# Side-chain swaps in a minibinder against RecX

The starting design was a 64-residue minibinder, two helices joined by a loop, set against a mostly helical surface of the regulatory protein RecX from Bacteroidota. All structures and binding outcomes here were computed, not measured.

Target sequence: MCAKSLITDRKIALEKAARYCAYQERSQQEVRDKLYETGVAASLVEEVISELIQQDFINEERFAKAWAGGKFRIKGWGRAKIRKGLQLKRVSEYCIRAGLKEIDEADYLKTLKRLLEEKFKALPAGNPFVQNRKAAAYAISRGYEPELVWDLIRERNGE

Starting binder: DELERLERLFAKEVVKEMNDKFPDDEDDDDYDKNEKYREKIIDRILKEFSKEFDEIYEKEEKKQ

This is the structural model for those sequences.
């Protein structure tokens, strides 16, 4: 019996969407999905998004930078996993590259080294070549570039 | 070099399996809970590649 009322008032839709964006950076697609979920009339959705872009509530380059930085700093994700996440959010390749560029290379290497050492400490004693491959696979599965991962493992082993 | 090529193939298989088994994993709060499943996938790939890696090491021993 209960159906959501459509929101047809542009000012109400814009206010709700602006609050959503003010809380944290949002992609256009996240805002679009939220507007539909909230019950904003389909005829208003793109108009509201256009206005939010004009008012700088939505900026996909800023979103990509914030999201990539957060996933790296908080979750320790490698660049390949971050890229996939931004692609799933329909962020442009230009903005994805901009977001990944903001990750400091020294911090990236430091985090990867720590992740590998933690994995080596957690592995049971055994064949060191198998241990290396397992640690590499773990880092690769978290989005770290294979060539970089193998280089760091060889460096660790004095190679 | 043969080892580097095999390492690239191994890494490529890891990436492929993670994408295939976890296609929508970017915001998955269960990522850490699925770690054991990821470890099982990695162990399977290690087993699949073990013969090729062992053959390379055997070749290197025979050269010495």
């Amino acid at each position: 019996m209960c159906a959501k009322s459509l929101i047809t008032d542009r000012k109400i839709a814009l206010e709700k969407a602006a609050r959503y964006c003010a809380y944290q950076e949002r992609s256009q697609q996240e805002v679009r999905d939220k507007l539909y979920e909230t019950g904003v009339a389909a005829s208003l959705v793109e108009e509201v998004i256009s206005e939010l872009i004009q008012q700088d509530f939505i900026n996909e380059e800023r979103f990509a930078k914030a999201w990539a930085g957060g996933k790296f700093r908080i979750k320790g994700w490698g660049r390949a996993k971050i890229r996939k996440g931004l692609q799933l959010k329909r962020v442009s390749e230009y903005c994805i590259r901009a977001g990944l560029k903001e990750i400091d290379e020294a911090d990236y290497l430091k985090t990867l080294k720590r992740l590998l050492e933690e994995k080596f400490k957690a592995l049971p004693a055994g064949n060191p070549f198998v241990q290396n491959r397992k640690a590499a696979a773990y880092a690769i599965s978290r989005g770290y570039e294979p060539e970089l991962v193998w280089d760091l493992i060889r460096e660790r082993n004095g190679e | 070099d043969e080892l580097e090529r095999l390492e690239r193939l191994f890494a490529k298989e890891v990436v492929k399996e993670m994408n295939d088994k976890f296609p929508d994993d970017e915001d998955d709060d269960d990522y850490d809970k699925n770690e054991k499943y990821r470890e099982k996938i990695i162990d399977r790939i290690l087993k699949e590649f073990s013969k090729e890696f062992d053959e390379i090491y055997e070749k290197e021993e025979k050269k010495q």

On the binder's first helix, Phe10, Ala11 and Val14 covered a patch that included target Ala137, Ile140, Pro146 and Trp150. The acidic loop paired with target lysines, while the second helix lay along target Phe129, Arg133, Lys134 and Ala137. Each variant was made from the best design so far and compared with it.

## 1. Lys47→Ala

Lys47, on the binder's second helix, had no lasting contact with RecX. The alanine variant was predicted to perform on par with the starting design. Alanine made no contact either, suggesting that the lysine was dispensable.

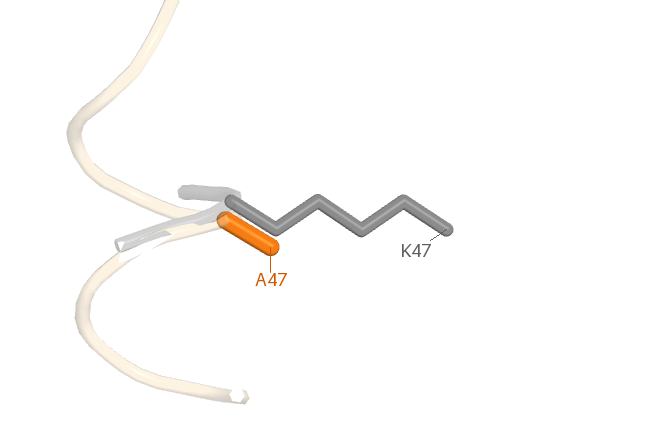
Lys47→Ala, with the old side chain gray and the new one orange; target residues, blue in the close-ups, are too distant to appear. Here and below, any dashes link polar atoms that lie close in one sampled model; only those that persist from model to model count as bonds in the text.

## 2. Glu7→Trp/Asp24→Phe

Binder Glu7, on the first helix, rested on target Trp150 and formed a salt bridge with target Arg154; loop residue Asp24 grazed target Leu88. In predicted binding, the pair left the binder level with the start, and it was not kept.

The binder shifted. Its Trp7 met target Ala136 and Trp150 and hydrogen-bonded to the backbone of target Pro146, while its Phe24 lay against target Trp77, Lys84, Gly85 and Leu88. These gains may only have offset losing the Arg154 bridge and binder Phe10's contact with Trp150.

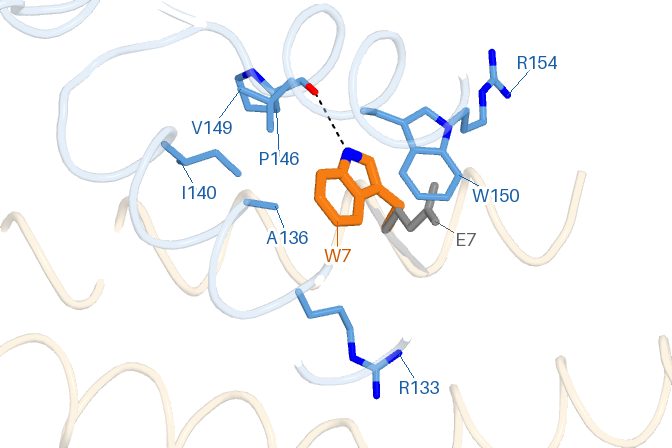
Glu7→Trp near target Ala136, Pro146, Trp150 and Arg154.

## 3. Met18→Tyr/Asp43→Ser

Binder Met18, on the first helix, touched target Ser141, and Asp43, on the second, paired with target Lys134. Modelled recognition of the target was poorer in this variant. Tyrosine still touched Ser141, but serine found no partner, and binder Asn19 lost its hydrogen bond to target Lys84. The missing polar links were a plausible cause, though neither swap was tested alone.

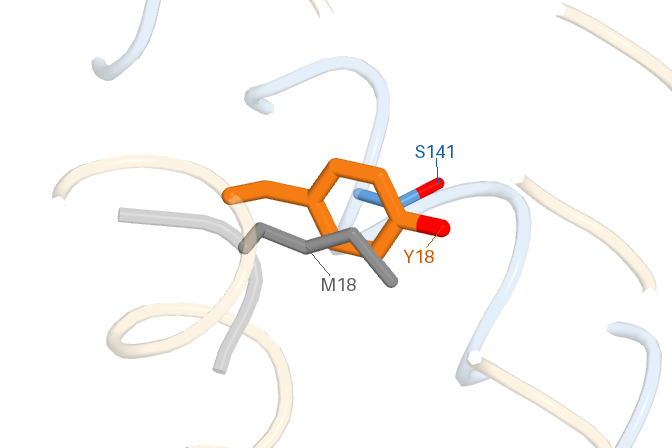
Met18→Tyr beside target Ser141.

## 4. Glu26→Ala

In the binder's loop, Glu26 leaned on target Trp77 and Gly85. The alanine form was expected to grip just as tightly as the start, and was not carried forward. Alanine touched target Gly85 and Leu88; the glutamate had formed no salt bridge, so its charge probably contributed little.

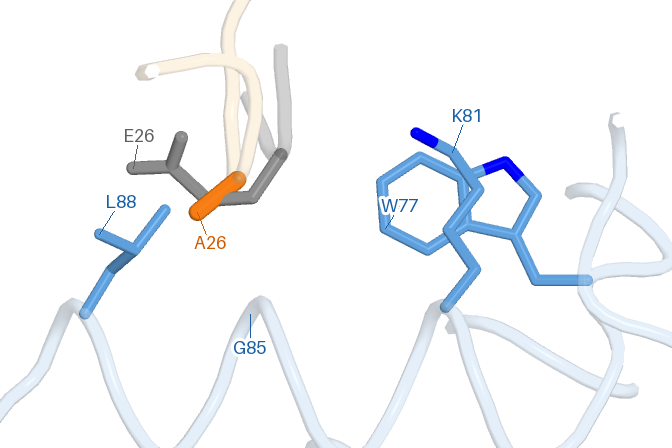
Glu26→Ala with target Trp77, Lys81, Gly85 and Leu88.

## 5. Glu7→Ile

This swap replaced the binder glutamate that met target Trp150 and Arg154. Taken on its own, it appeared to disfavor binding in the model. Isoleucine still reached Trp150, but the salt bridge vanished, as did binder Phe10's contact with that ring. Unlike tryptophan in variant 2, isoleucine offered no replacement hydrogen bond or wider packing, which may explain the difference.

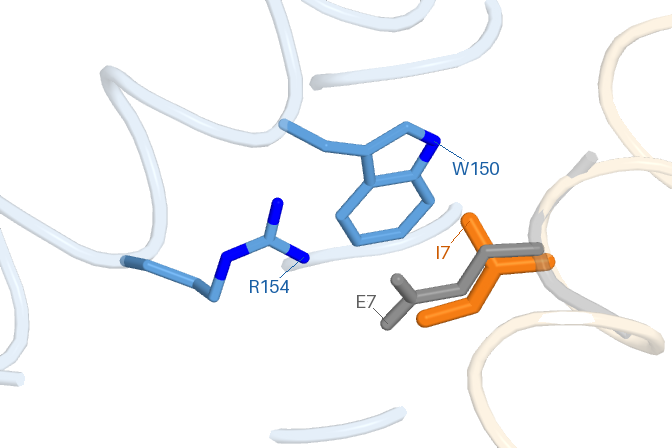
Glu7→Ile beside target Trp150 and Arg154.

## 6. Phe10→Gly/Glu39→Val

Binder Phe10 nestled among target Arg133, Ala137 and Trp150, while Glu39, on the second helix, bridged to target Lys119. The swaps greatly weakened predicted affinity, and no reliable bound arrangement emerged. Glycine removes the ring and tends to loosen helices, and valine cannot pair with lysine; either could have contributed.

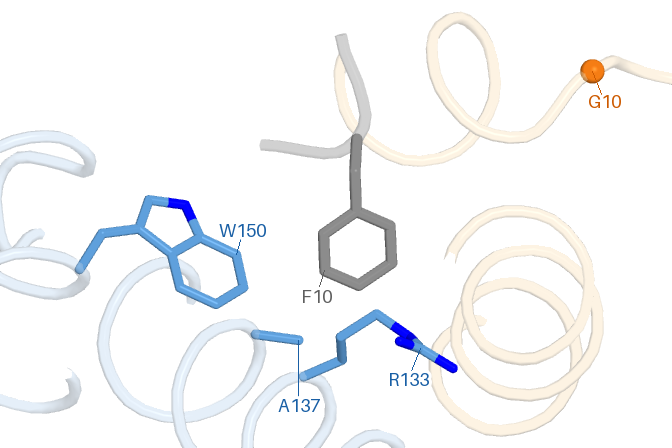
Phe10→Gly overlaid on the earlier design's pose, with target Arg133, Ala137 and Trp150.

## 7. Glu26→Lys

This swap reversed the charge of the binder loop residue resting on target Trp77 and Gly85. The variant was computed to perform about as well as the start, which remained the best design so far. Lysine held no stable contact, again suggesting that this position carried little of the interface.

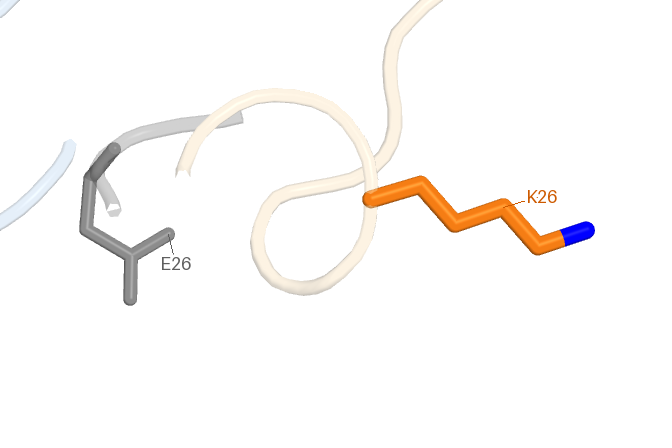
Glu26→Lys, with the old binder overlaid on the new pose and no target residue near enough to draw.

## 8. Ala11→Gly/Tyr31→Met

Binder Ala11 sat against target Pro146, and loop residue Tyr31 against target Lys81 and Arg142. Together, the swaps made the binder far inferior in predicted binding. It could not be placed on RecX with confidence. Glycine may have cost both a snug contact and helix stability, but its effect was not isolated.

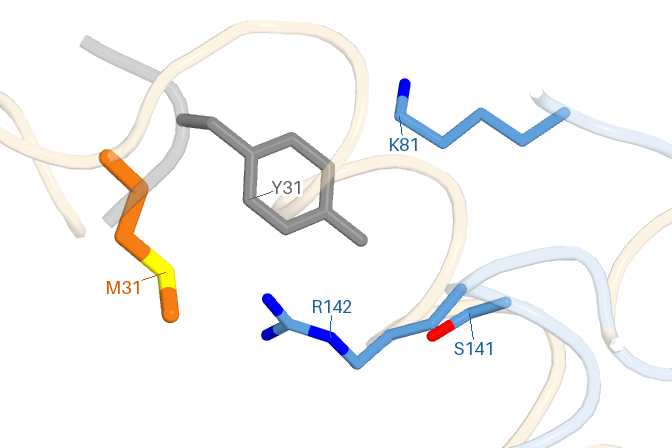
Tyr31→Met overlaid on the earlier design's pose, with target Lys81, Ser141 and Arg142.

## 9. Val15→Tyr/Asp25→Trp

On the binder's first helix, Val15 just brushed target Ile140; in the loop, Asp25 paired with target Lys81. Computed recognition was poorer with these swaps.

Tyrosine reached target Ala80, Ile140 and Pro146 and hydrogen-bonded to the backbone of target Tyr144, but tryptophan only skimmed target Trp77. Losing the Lys81 bridge and binder Asn19's bond to target Lys84 perhaps outweighed the added packing.

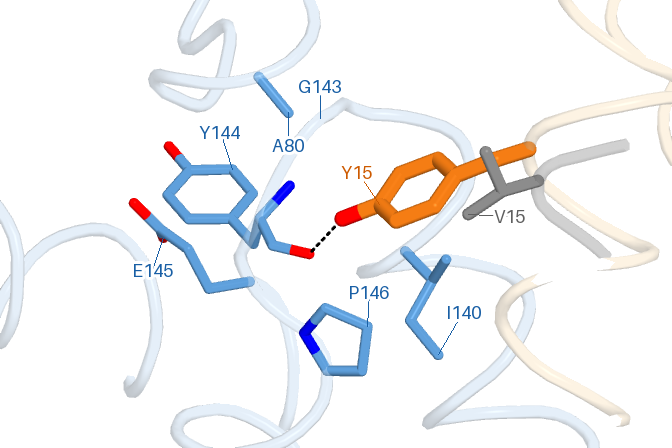
Val15→Tyr among target Ala80, Ile140, Tyr144 and Pro146.

## 10. Asn19→Tyr

Asn19, on the binder's first helix, hydrogen-bonded to target Lys84. The tyrosine form was predicted to hold the target less tightly. It touched target Ala80 and bonded to the backbone of target Ile140 instead, apparently a poor exchange for the small amide's link to lysine.

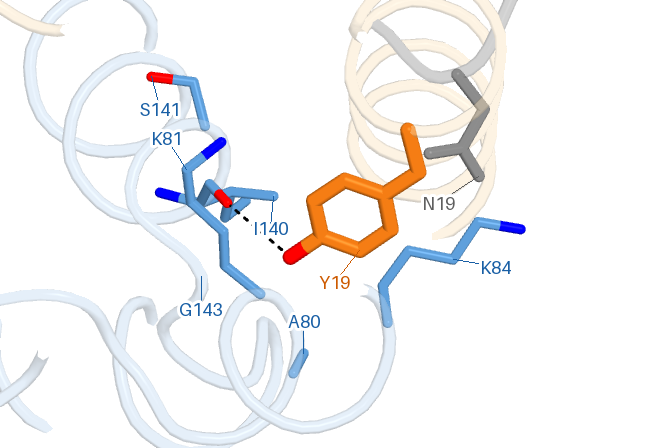
Asn19→Tyr near target Ala80, Lys84 and Ile140.

## 11. Glu7→Asp/Glu26→Leu

Binder Glu7 engaged target Trp150 and Arg154, and binder Glu26 touched target Trp77 and Gly85. Taken together, the swaps appeared binding-neutral in the model and were not kept. Aspartate stayed on Trp150 and bridged to target Arg133, while leucine had no regular partner. One arginine could seemingly substitute for the other.

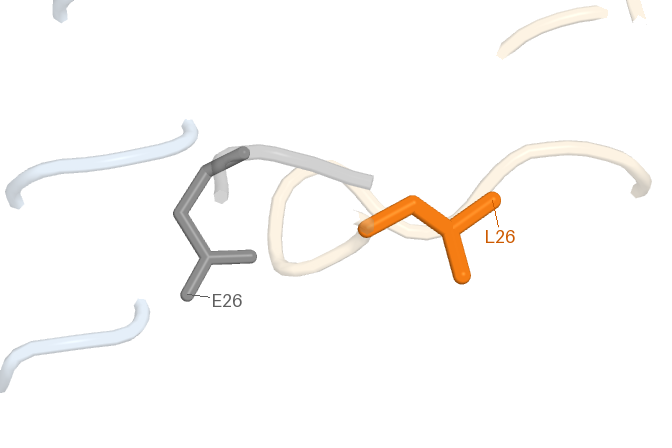
Glu26→Leu, with the old binder overlaid on the new pose and no target residue within drawing range.

## 12. Asp32→Pro/Ile42→Tyr

Asp32, in the binder's loop, had no persistent target contact, while Ile42, on the second helix, rested on target Ala137. The pair weakened predicted affinity. Proline stayed clear of RecX, and tyrosine touched target Ala137, Tyr138 and Ser141, hydrogen-bonding to the serine. These contacts did not explain the decline.

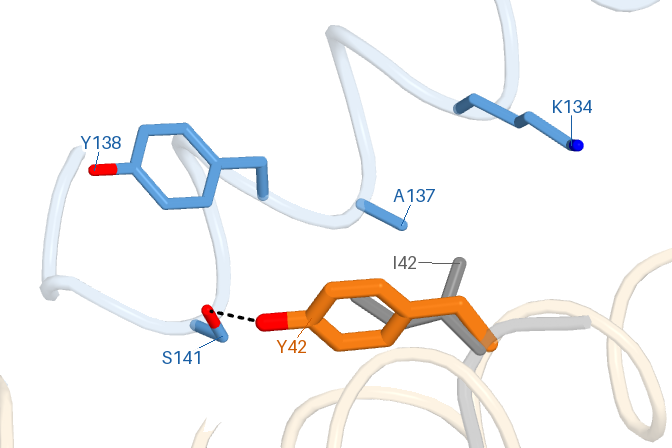
Ile42→Tyr with target Lys134, Ala137, Tyr138 and Ser141.

## 13. Glu39→Phe

Binder Glu39 formed a salt bridge with target Lys119. The phenylalanine variant was predicted to perform worse than the start, still the best design so far. The ring lay against target Lys119 and Tyr138, and binder Glu35 took over the bridge. An acid at position 39 probably suited that lysine better than this arrangement did.

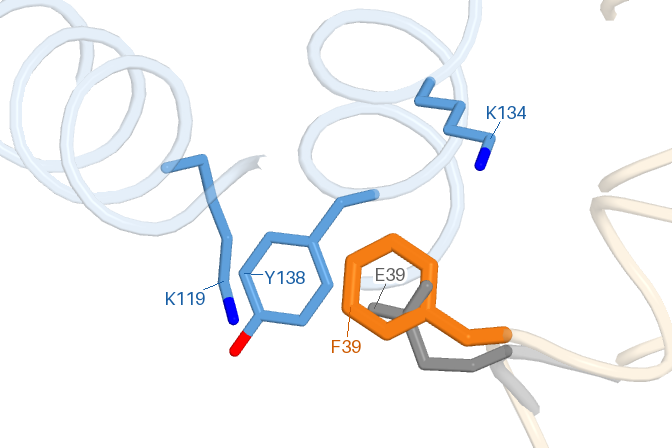
Glu39→Phe near target Lys119, Lys134 and Tyr138.

## 14. Leu46→Val

On the binder's second helix, Leu46 lay against target Arg133 and Lys134. In predicted binding, valine made the binder superior, and this variant became the best design so far. Valine touched the same residues, so the contacts alone gave no explanation. A shorter side chain may have fitted their hydrocarbon stems more comfortably.

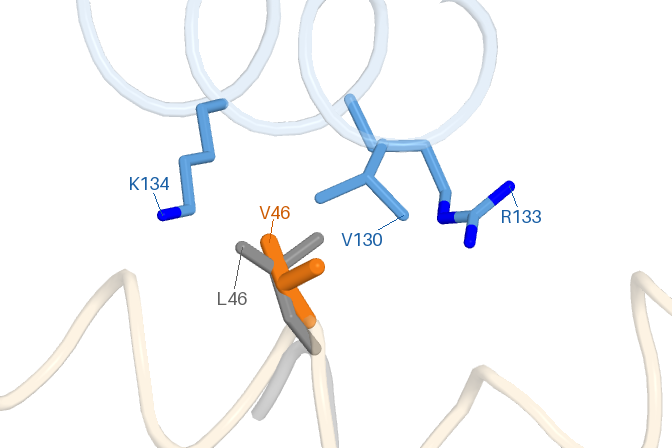
Leu46→Val beside target Val130, Arg133 and Lys134.

## 15. Glu26→Ala/Tyr31→Met

In the Val46 binder, Glu26 only grazed target Trp77 and Lys81, while Tyr31 leaned on target Lys81 and Arg142. Modelled recognition was better, and both swaps were carried forward.

Alanine made only glancing contacts, and methionine settled on target Ser141. Binder Asp32 gained a salt bridge to target Arg142, and binder Arg38 met target Tyr138, so the loop may have seated more favorably. Neither swap was tested alone in this background, though the result pointed toward Ala11→Gly as the trouble in variant 8.

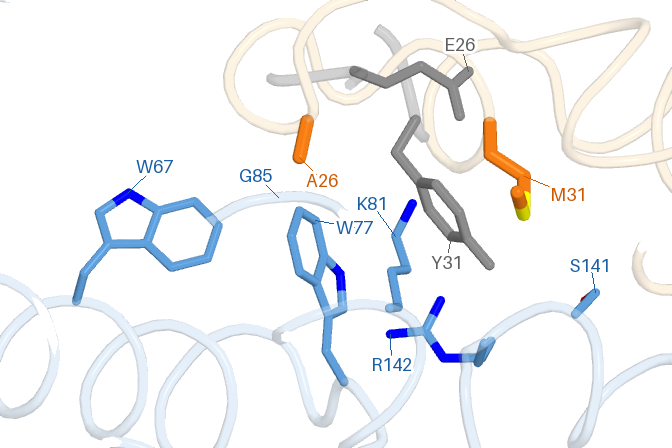
Glu26→Ala/Tyr31→Met with target Trp77, Lys81, Ser141 and Arg142.

## 16. Lys63→Ala

Lys63, near the end of the binder's second helix, did not engage RecX. The alanine form was expected to grip as tightly as the best design so far, which stayed unchanged. Alanine also lay off the interface, probably explaining the tolerance.

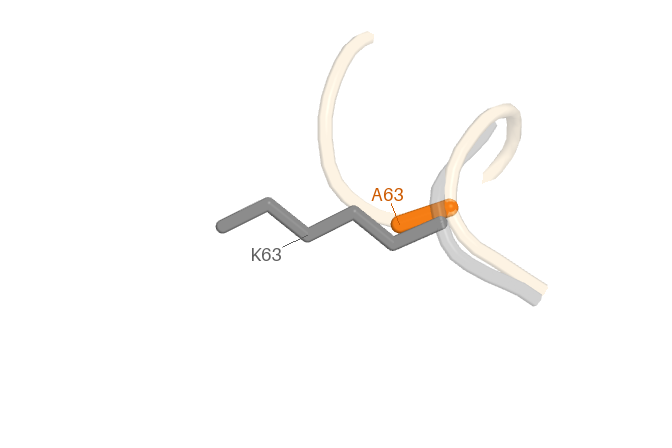
Lys63→Ala, with no target residue close enough to show.

## 17. Ile56→Ala

Binder Ile56, on the same helix, had no regular target partner. On its own, the swap appeared neutral for computed binding and was not kept. Alanine found no partner either, suggesting that bulk here mattered little.

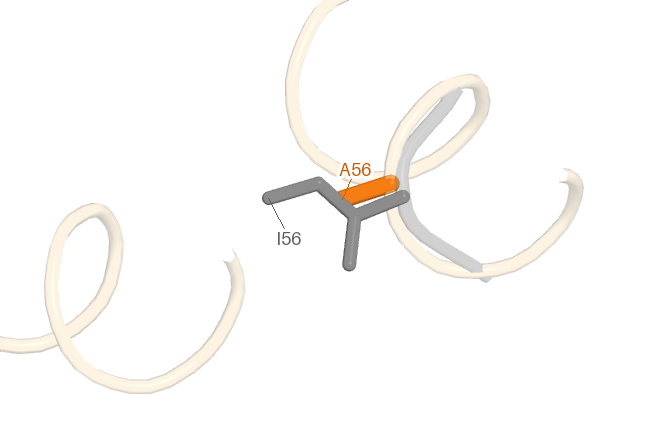
Ile56→Ala, too far from the target for any of its residues to appear.

## 18. Ile45→Val/Glu60→Ile

Neither of these second-helix binder residues held a lasting target contact. The swaps left predicted affinity about as it was and were not adopted. Both new side chains stayed off the interface. Elsewhere, binder Ala11 reached target Ile140, and target Ser141 traded its contact with binder Met31 for a hydrogen bond with binder Arg38, changes that may have balanced out.

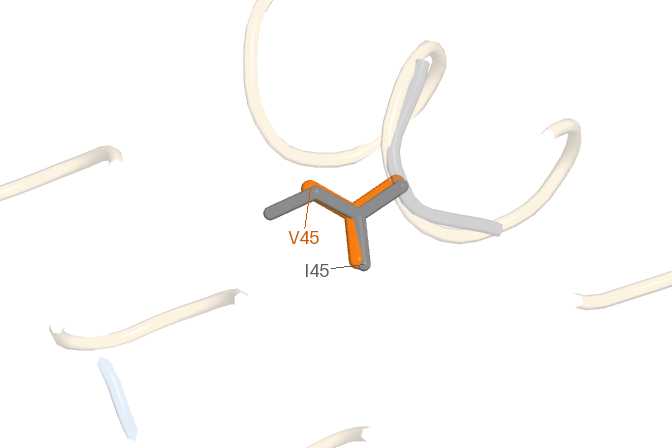
Ile45→Val, with no target residue near enough to include.

## What the predictions favor

The best design overall was variant 15, carrying Glu26→Ala/Tyr31→Met/Leu46→Val. It was predicted to bind far better than the start, with a confidently modelled interface.

Final binder: DELERLERLFAKEVVKEMNDKFPDDADDDDMDKNEKYREKIIDRIVKEFSKEFDEIYEKEEKKQ

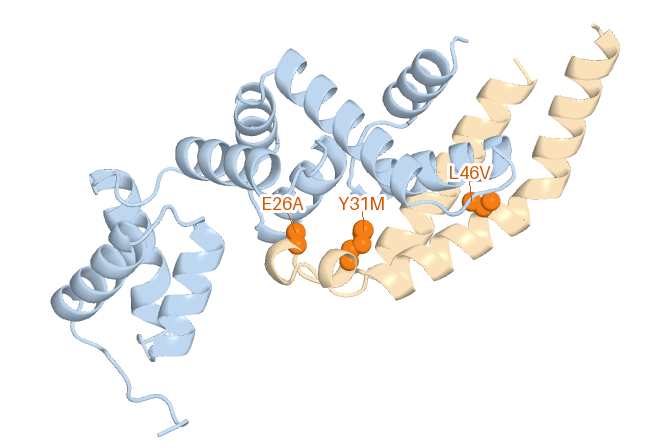
The final complex, with the target pale blue, the binder pale orange and side chains that differ from the start as orange spheres.

The predictions favored a nonpolar core over target Ala137, Ile140, Pro146 and Trp150, supplied by the binder's aromatic Phe10, small Ala11 and aliphatic Val14 and Ile42. Compact valine was preferred to leucine at binder position 46. In the loop, methionine at 31 was favored together with alanine at the otherwise tolerant position 26.

Around that core, the target's basic residues called for acidic or polar partners. Binder Glu7, Asp27, Asp29, Asp32, Glu39 and Asp43 paired with target Arg154, Lys89, Lys75, Arg142, Lys119 and Lys134, respectively, and binder Asn19 hydrogen-bonded to target Lys84.

The models argued against isoleucine at binder position 7, aromatic rings at 19 or 39 and, less certainly, glycine at 10 or 11. Larger rings often added contacts, yet no variant that introduced one improved predicted binding.